# Side-chain substitutions in a nanobody against a 14-3-3 protein

The target is a 14-3-3 domain-containing protein from Euphyllophyta.

Target sequence: MEDPSRDANVYMAKLAEQAERYEEMVDYMEKVVKCSGEELTVEERNLLSVAYKNIVGSRRASWRIVSSIEQKEESKGNDEHVGLIRDYRIKVEGELSNICQNILSLLDSHLIPSAASHESKVFYLKMKGDYHRYLAEFKTGAERKEAAENTLLAYKSAQVIYFFYIMYMLLL

Starting nanobody, numbered sequentially rather than by an antibody scheme: QVQLVESGGGLVQVGGSLRLSCVVSGSTTFSNQVGWYRQAPGKRREMVADIGYTGDTKYAGSVKGRFTISRDNAKKTSYLQMNNVKPEDTGVYYCRLNTFREYWGQGTQVTVSS

A model of the two together, with the target as the first chain:
């Protein structure tokens, strides 16, 4: 049974991409993911990936710039500026945390459980590794250690599945 | 899903005090800006106060010196202390959380009477 709202959300995600409105693109693709019952098509999966890569990518770039400026001001002893920059960095880190947790939740609750093919499972497990890796870039202490461990676990899971798939394709 | 629930609204006398609370639940780190907005009947929603994770605050001119915003990050809660209230403070007060997307609460009514 075709879901007209699913088709409309996919169309709107493509429109939002063309308009460079990536937060809205994420919103449309989340509606597609939460639409009952069906695995995403290859096209839909790629749209979801693009949407999240854009919103996380802009914040990762911002974080690197703000962190670099913070280090320079610290070395100059500009304590008032360091305080302002730290507050701004924490704001960007908050956005990064929420983006990563949002997609990781979708991966764990919807996308990975519904993945039928080896290719889909590898795609989503690689994606899961990527977003845990992004958390590890700015998290510290126990949170960084946990993110790093989850990164490795996800990539190794993807690698195992990929290896068995390649062996089947190449079996002599 | 993220939910914002306001409470503490009600009837208050001119010159009196009231404390609003906003509890944030769901899959969020509560590490972003939290704000309070209000809407009087027939008017547009306006910013009242805003607070960052580290306690940095911003206020509308009309409430500066009378209202105080605060947050408890461990409880994922924001507070708006309303002192010396005026009739023009009457309206529905909304909690706002701005991460990479915008979340709003349902609102709580504040009515200032003489």
């Amino acid at each position: 049974m075709e879901d007209p709202s699913r088709d409309a959300n996919v169309y709107m995600a493509k429109l939002a991409e063309q308009a460079e409105r990536y937060e809205e693109m994420v919103d449309y693709m989340e509606k597609v993911v939460k639409c009952s019952g069906e695995e995403l098509t290859v096209e839909e999966r790629n749209l979801l990936s693009v949407a999240y890569k854009n919103i996380v990518g802009s914040r990762r770039a911002s974080w690197r710039i703000v962190s670099s400026i913070e280090q320079k001001e610290e070395s100059k002893g500009n304590d008032e500026h360091v305080g302002l920059i730290r507050d701004y960095r924490i704001k960007v880190e908050g956005e990064l945390s929420n983006i990563c947790q949002n997609i990781l939740s979708l991966l764990d609750s919807h996308l990975i459980p519904s993945a039928a093919s080896h290719e889909s499972k590898v795609f989503y497990l690689k994606m899961k590794g990527d977003y845990h890796r992004y958390l590890a870039e700015f998290k510290t202490g126990a949170e960084r250690k946990e993110a790093a461990e989850n990164t490795l676990l996800a990539y190794k899971s993807a690698q195992v599945i990929y290896f068995f798939y390649i062996m089947y394709m190449l079996l002599l | 899903q993220v939910q914002l629930v306001e409470s503490g609204g009600g009837l208050v006398q001119v010159g009196g005090s009231l404390r609003l609370s906003c509890v944030v639940s769901g899959s969020t780190t509560f590490s972003n800006q939290v704000g309070w907005y209000r809407q009087a009947p027939g008017k547009r929603r306006e910013m009242v106060a805003d607070i960052g994770y580290t306690g940095d605050t911003k206020y509308a001119g009309s409430v500066k010196g009378r209202f105080t915003i605060s947050r408890d990050n461990a409880k994922k809660t924001s507070y708006l202390q309303m002192n010396n209230v005026k009739p023009e403070d009457t309206g529905v007060y909304y909690c706002r959380l701005n991460t990479f997307r915008e979340y709003w609460g349902q609102g709580t009514q504040v009515t200032v009477s003489s």

Every structure described here, and every gain, loss or lack of change in binding, is a computational estimate rather than a measurement.

## The charged end of CDR3 and the polar contacts of CDR1

The first candidate changes R to S at position 101, in the binder's CDR3. Its interaction is predicted to lose a great deal of strength against the starting design. Binder R101 forms salt bridges with target D27 and E30, two acidic residues about a helical turn apart, while the serine variant has no reliable modeled pose. Serine probably lacks both the charge and the reach to engage this pair. The starting design remains the parent sequence, the best so far and the basis for the next candidate.

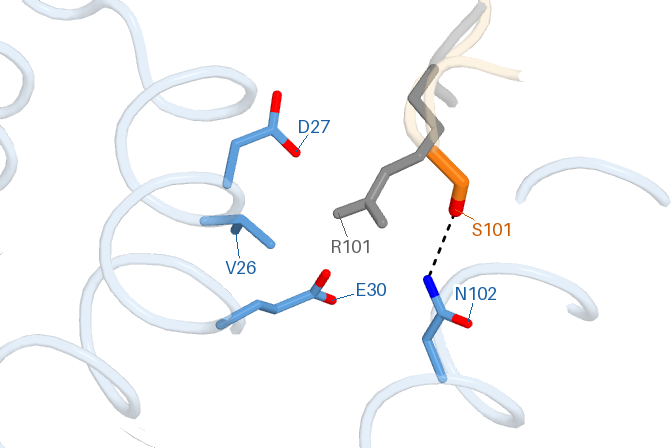
R to S at binder position 101, with the old side chain in gray, the new one in orange, and target V26, D27, E30 and N102 in blue. Dashes in these pictures mark polar contacts in a single prediction; the description keeps to bonds found in a majority of the models.

In the candidate with T to I at position 28, in CDR1, the predicted interaction with the target is strengthened. Threonine hydrogen bonds to target N98, whereas isoleucine only grazes target N98 and Q101. The gains appear next door: binder S27 now hydrogen bonds to target Q101, and the backbone of binder T29 bonds to both N98 and Q101. Isoleucine may help by settling the loop where its neighbors can bond. This candidate becomes the parent sequence.

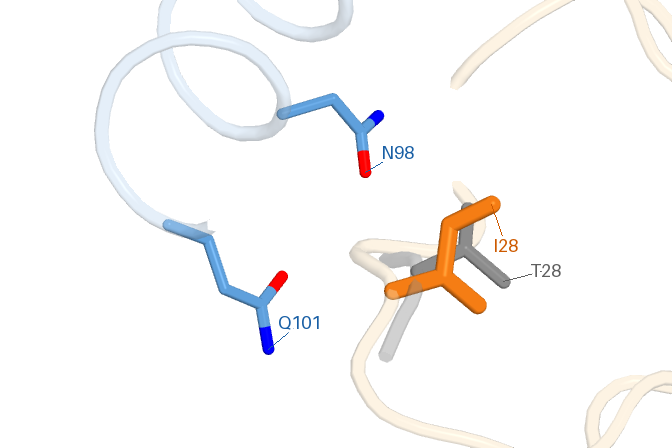
T to I at binder position 28, with target N98 and Q101.

Introduce T to H at position 29 and what you get is a decline in predicted binding. Histidine still rests against target S97 and keeps the backbone bonds to target N98 and Q101. However, threonine's side-chain hydrogen bond to Q101 disappears, as does the one from binder S27. The larger ring seems to cost polar contacts without supplying a replacement, and T29 stays.

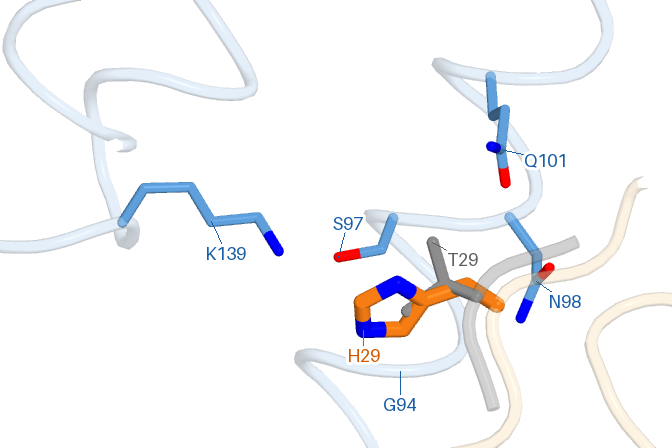
T to H at binder position 29, with target S97, N98, Q101 and K139.

## Where the loops meet the target's helices

The next candidate combines S to F at position 27, S to L at position 31 and F to P at position 100. Modeling suggests that this set greatly loosens binding relative to the parent sequence, and it yields no dependable pose. In the parent, binder S27 bonds to target Q101, S31 brushes target I90 and G94, and F100 nestles against target I55, N98, I99 and N102. Proline would remove that aromatic surface and constrain the backbone, but either bulky CDR1 substitution could also be responsible. None is kept.

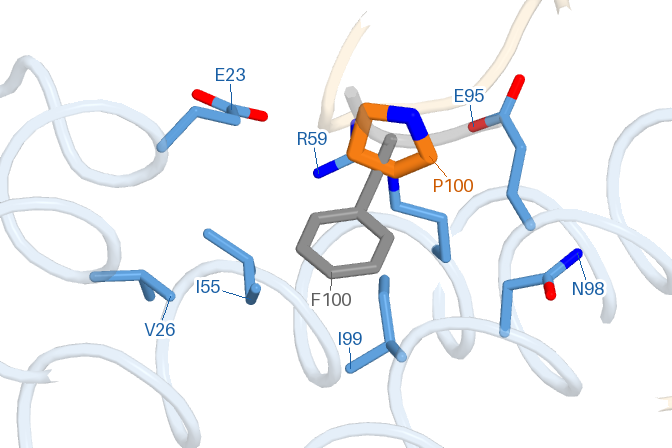
F to P at binder position 100, overlaid on the parent's pose, with target residues including V26, I55, N98 and I99.

The interaction made by the candidate with T to Y at position 54, T to D at position 99 and F to W at position 100 is predicted to lose much of the parent's strength. In CDR2, binder Y54 leans on target D87 where threonine made a hydrogen bond. Binder D99 trades packing against target N98 for a hydrogen bond, but brings a negative charge close to target E95. Binder W100 keeps phenylalanine's contacts and adds target V26 and E95.

CDR1 changes too: I28 gains packing against target N98, but S27 and the T29 backbone lose their bonds to target Q101, and T29 no longer rests on target S97. Charge repulsion and lost hydrogen bonds are plausible causes, although the three substitutions cannot be judged separately. The parent sequence stands.

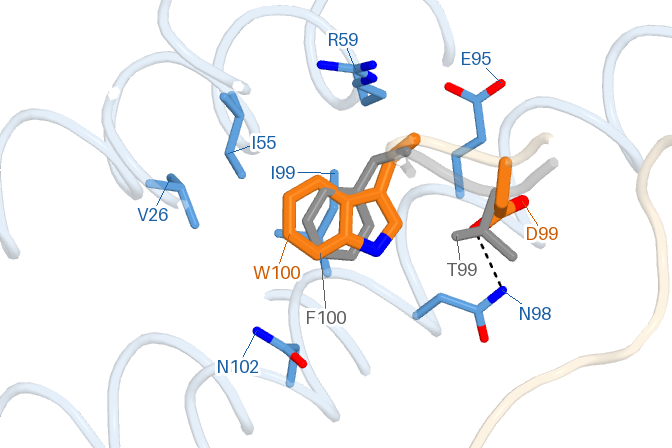
F to W at binder position 100 and T to D at position 99, with target residues including V26, I55, E95 and N98.

With T to K at position 99 alone, the predicted interaction is severely weakened. Binder T99 sits against target N98, and the lysine variant cannot be placed with confidence. A positive charge might look attractive near target E95, but lysine is probably too long for this spot. The substitution is dropped.

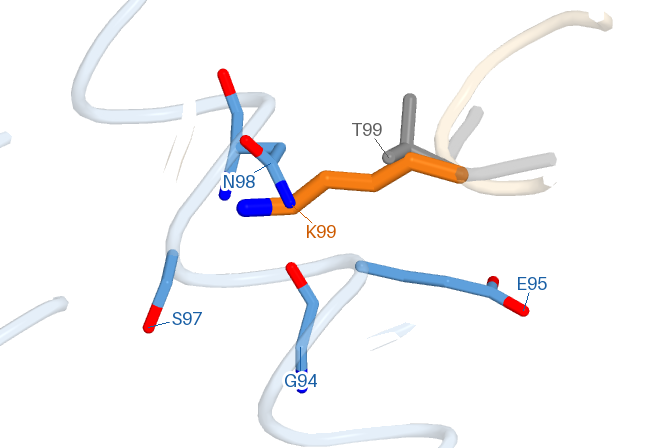
T to K at binder position 99, overlaid on the parent's pose, with target G94, E95, S97 and N98.

Change N to E at position 32 and the result is a steep decline in predicted binding. Binder N32 lies against target G94 and hydrogen bonds to target N98 and the backbone of K91 and E95. No trustworthy pose emerges with glutamate. Asparagine's amide can donate hydrogen bonds, while the longer, charged glutamate cannot and may also be repelled by target E95. N32 stays.

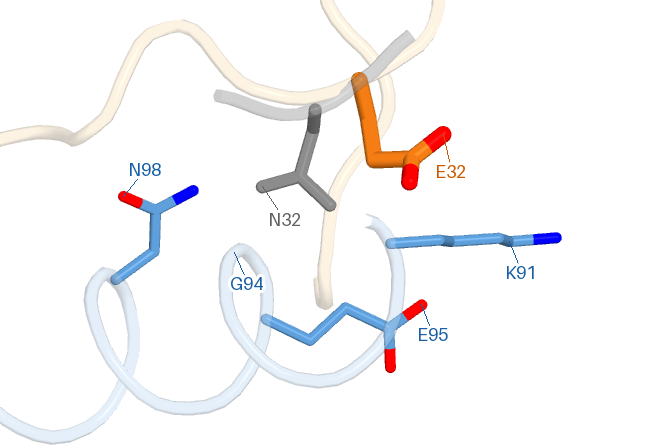
N to E at binder position 32, with target K91, G94, E95 and N98.

## Around target D87 and I90

The modeled complex suggests that Y to M at position 53 greatly loosens binding compared with the parent sequence. The binder's tyrosine rests on target I90, but methionine finds no lasting contact, and the bond from binder S27 to target Q101 is also lost. A broad, rigid ring may cover I90 in a way that a flexible hydrophobic chain cannot. Y53 is retained.

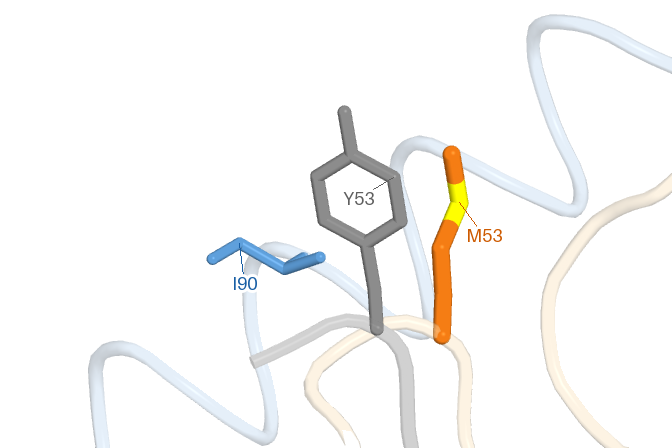
Y to M at binder position 53, with target I90.

The interaction made by the candidate with only S to L at position 31 is predicted to be far weaker than the parent's. Binder S31 makes just glancing contact with target I90 and G94, yet leucine leaves the complex without a reliable pose. A light contact need not mean spare room, and leucine may crowd the helix. This substitution could by itself account for the earlier loss in the triple candidate that contained it. S31 stays.

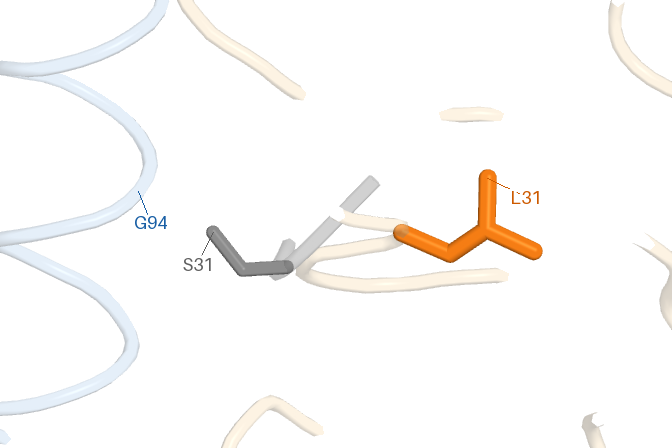
S to L at binder position 31, overlaid on the parent's pose, with target G94.

In the candidate with I to R at position 28, D to S at position 56 and R to F at position 101, the predicted interaction is sharply weakened, and its geometry is uncertain. Replacing binder D56 removes a negative charge near target D87, which in principle should help. But the candidate also puts a long, charged residue where I28 grazes target N98 and Q101, and gives up the salt bridges to target D27 and E30. That last loss is a likely contributor, given the first candidate. All three substitutions are discarded.

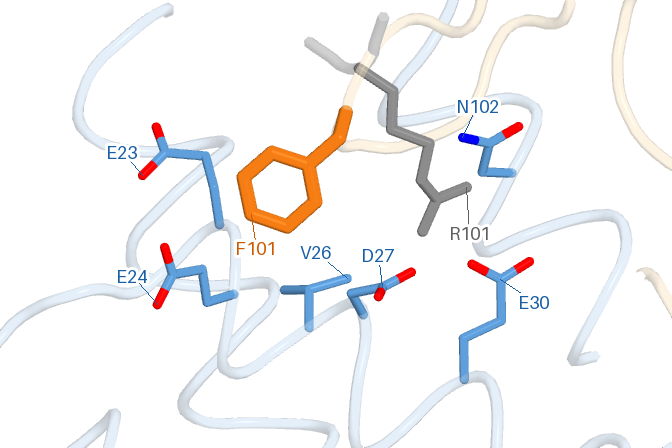
R to F at binder position 101, with target residues including E23, D27 and E30.

## Target N98, Q101 and the surrounding surface

Introduce T to S at position 99 and you get an improvement in predicted binding. Threonine packs against target N98, whereas serine hydrogen bonds to it. Binder I28 also settles against N98, although the bonds from binder S27 to target Q101 and from binder N32 to target N98 are lost. Removing a methyl group may let the hydroxyl find a better angle, without aspartate's charge or lysine's length. S99 joins I28 in the parent sequence.

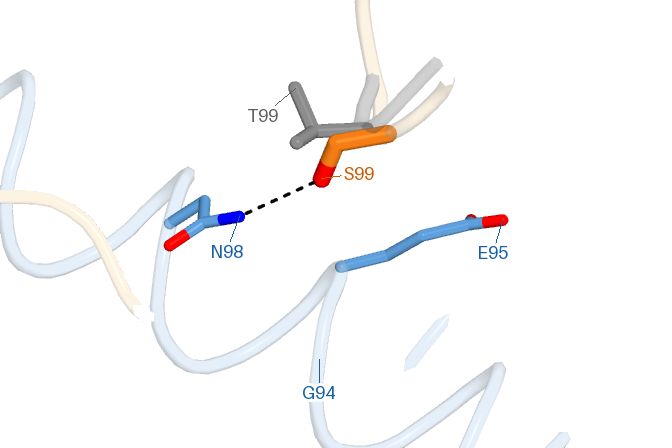
T to S at binder position 99, with target G94, E95 and N98.

The modeled complex suggests that S to Q at position 27 leaves binding about the same as in this new parent. Serine now only skims target Q101, and glutamine skims Q101 and S105. The position appears peripheral, and the parent sequence keeps its serine.

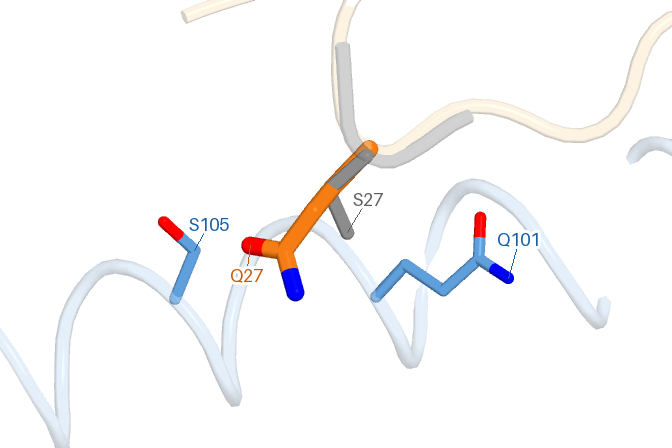
S to Q at binder position 27, with target Q101 and S105.

The next candidate carries T to G at position 29, Y to F at position 53 and S to A at position 99. Its interaction is predicted to lose a great deal of strength, and no convincing pose is found. Each substitution removes a hydroxyl. Those of binder T29 and S99 bond to target Q101 and N98, respectively, while phenylalanine retains the ring that could meet target I90. Lost bonds and a more flexible CDR1 may explain the result, but no single cause is isolated. The parent is unchanged.

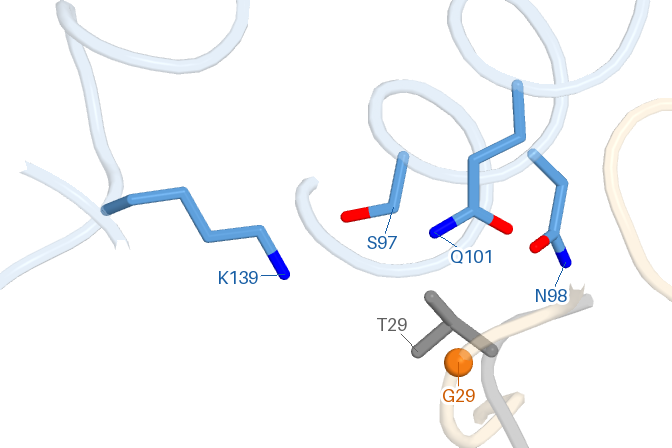
T to G at binder position 29, overlaid on the parent's pose, with target S97, N98, Q101 and K139.

In the candidate with I to L at position 28, the predicted interaction is weakened. Both isomers lie against target N98, but leucine loses the backbone bond to target Q101. Binder T29 gains a bond to N98 while losing its bonds to Q101, and binder N32 lets go of the backbone of target E95. Isoleucine branches closer to the backbone, which may hold the loop in a more suitable shape. I28 stays.

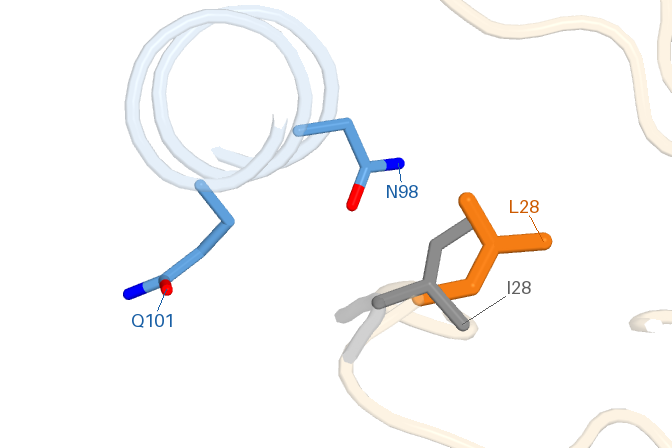
I to L at binder position 28, with target N98 and Q101.

Combine S to T at position 31, Y to L at position 53 and R to T at position 101, and what follows is a large decline in predicted binding, with no dependable pose. The candidate adds bulk near target G94, removes the ring on target I90 and takes away the charge facing target D27 and E30. Each position has already proved sensitive to a single substitution, so any could contribute. None is carried forward.

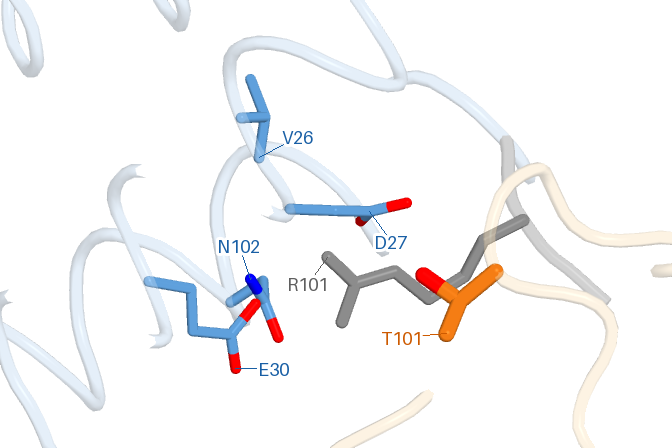
R to T at binder position 101, overlaid on the parent's pose, with target V26, D27, E30 and N102.

Another candidate brings together S to Q at position 27, T to D at position 29 and F to W at position 100. The modeled complex suggests that it tightens binding relative to the parent sequence. Binder Q27, like serine, hardly meets target Q101. Binder D29 gives up threonine's bonds to Q101, but keeps the packing against target S97 and the backbone bond to target N98. Unlike histidine, it also adds a salt bridge to target K139. Binder W100 extends phenylalanine's footprint to target V26 and E95.

The salt bridge and the wider ring are plausible sources of the gain, since Q27 alone was neutral. Neither is tested by itself, however, and W100 also appeared in a much poorer combination. All three substitutions are kept.

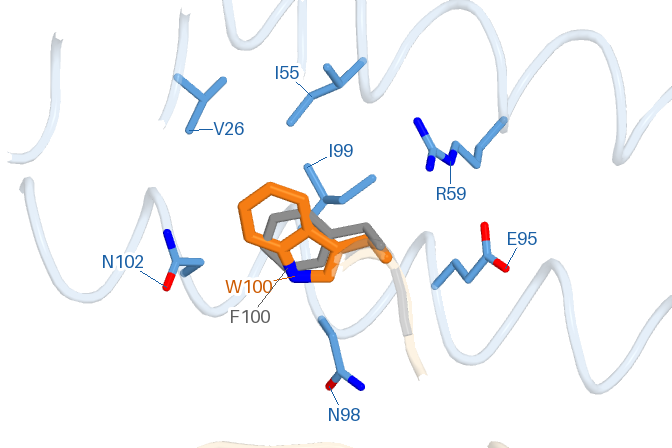
F to W at binder position 100, with target residues including V26, I55, E95, I99 and N102.

## The whole interface

This last candidate is the best overall and is predicted to bind far better than the starting design, from which it differs by Q27, I28, D29, S99 and W100.

Final sequence: QVQLVESGGGLVQVGGSLRLSCVVSGQIDFSNQVGWYRQAPGKRREMVADIGYTGDTKYAGSVKGRFTISRDNAKKTSYLQMNNVKPEDTGVYYCRLNSWREYWGQGTQVTVSS

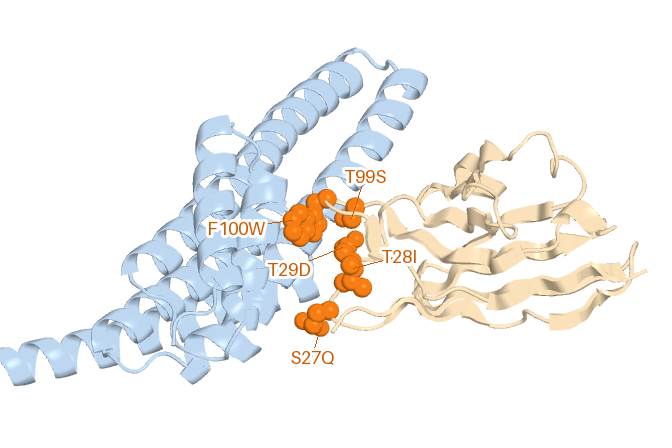
The final complex, with the target in pale blue, the binder in pale orange and the side chains that differ from the start as orange spheres.

The predictions favor a binder that gathers around target N98 and makes salt bridges on either side. In CDR3, they favor arginine at position 101 for target D27 and E30, a large aromatic at 100 against target I55 and I99, and a small hydroxyl side chain at 99 for N98. In CDR2, they favor keeping tyrosine at 53 over target I90.

In CDR1, they favor isoleucine at 28, a small serine at 31 and asparagine at 32 to bond with the helix backbone. Position 29 suits a short polar residue, with aspartate able to reach target K139, while 27 accepts serine or glutamine.

The predictions argue against removing the positive charge at binder position 101, placing a charge at 32 or 99, adding bulk at 29 or 31, and exchanging the ring at 53 for an aliphatic chain.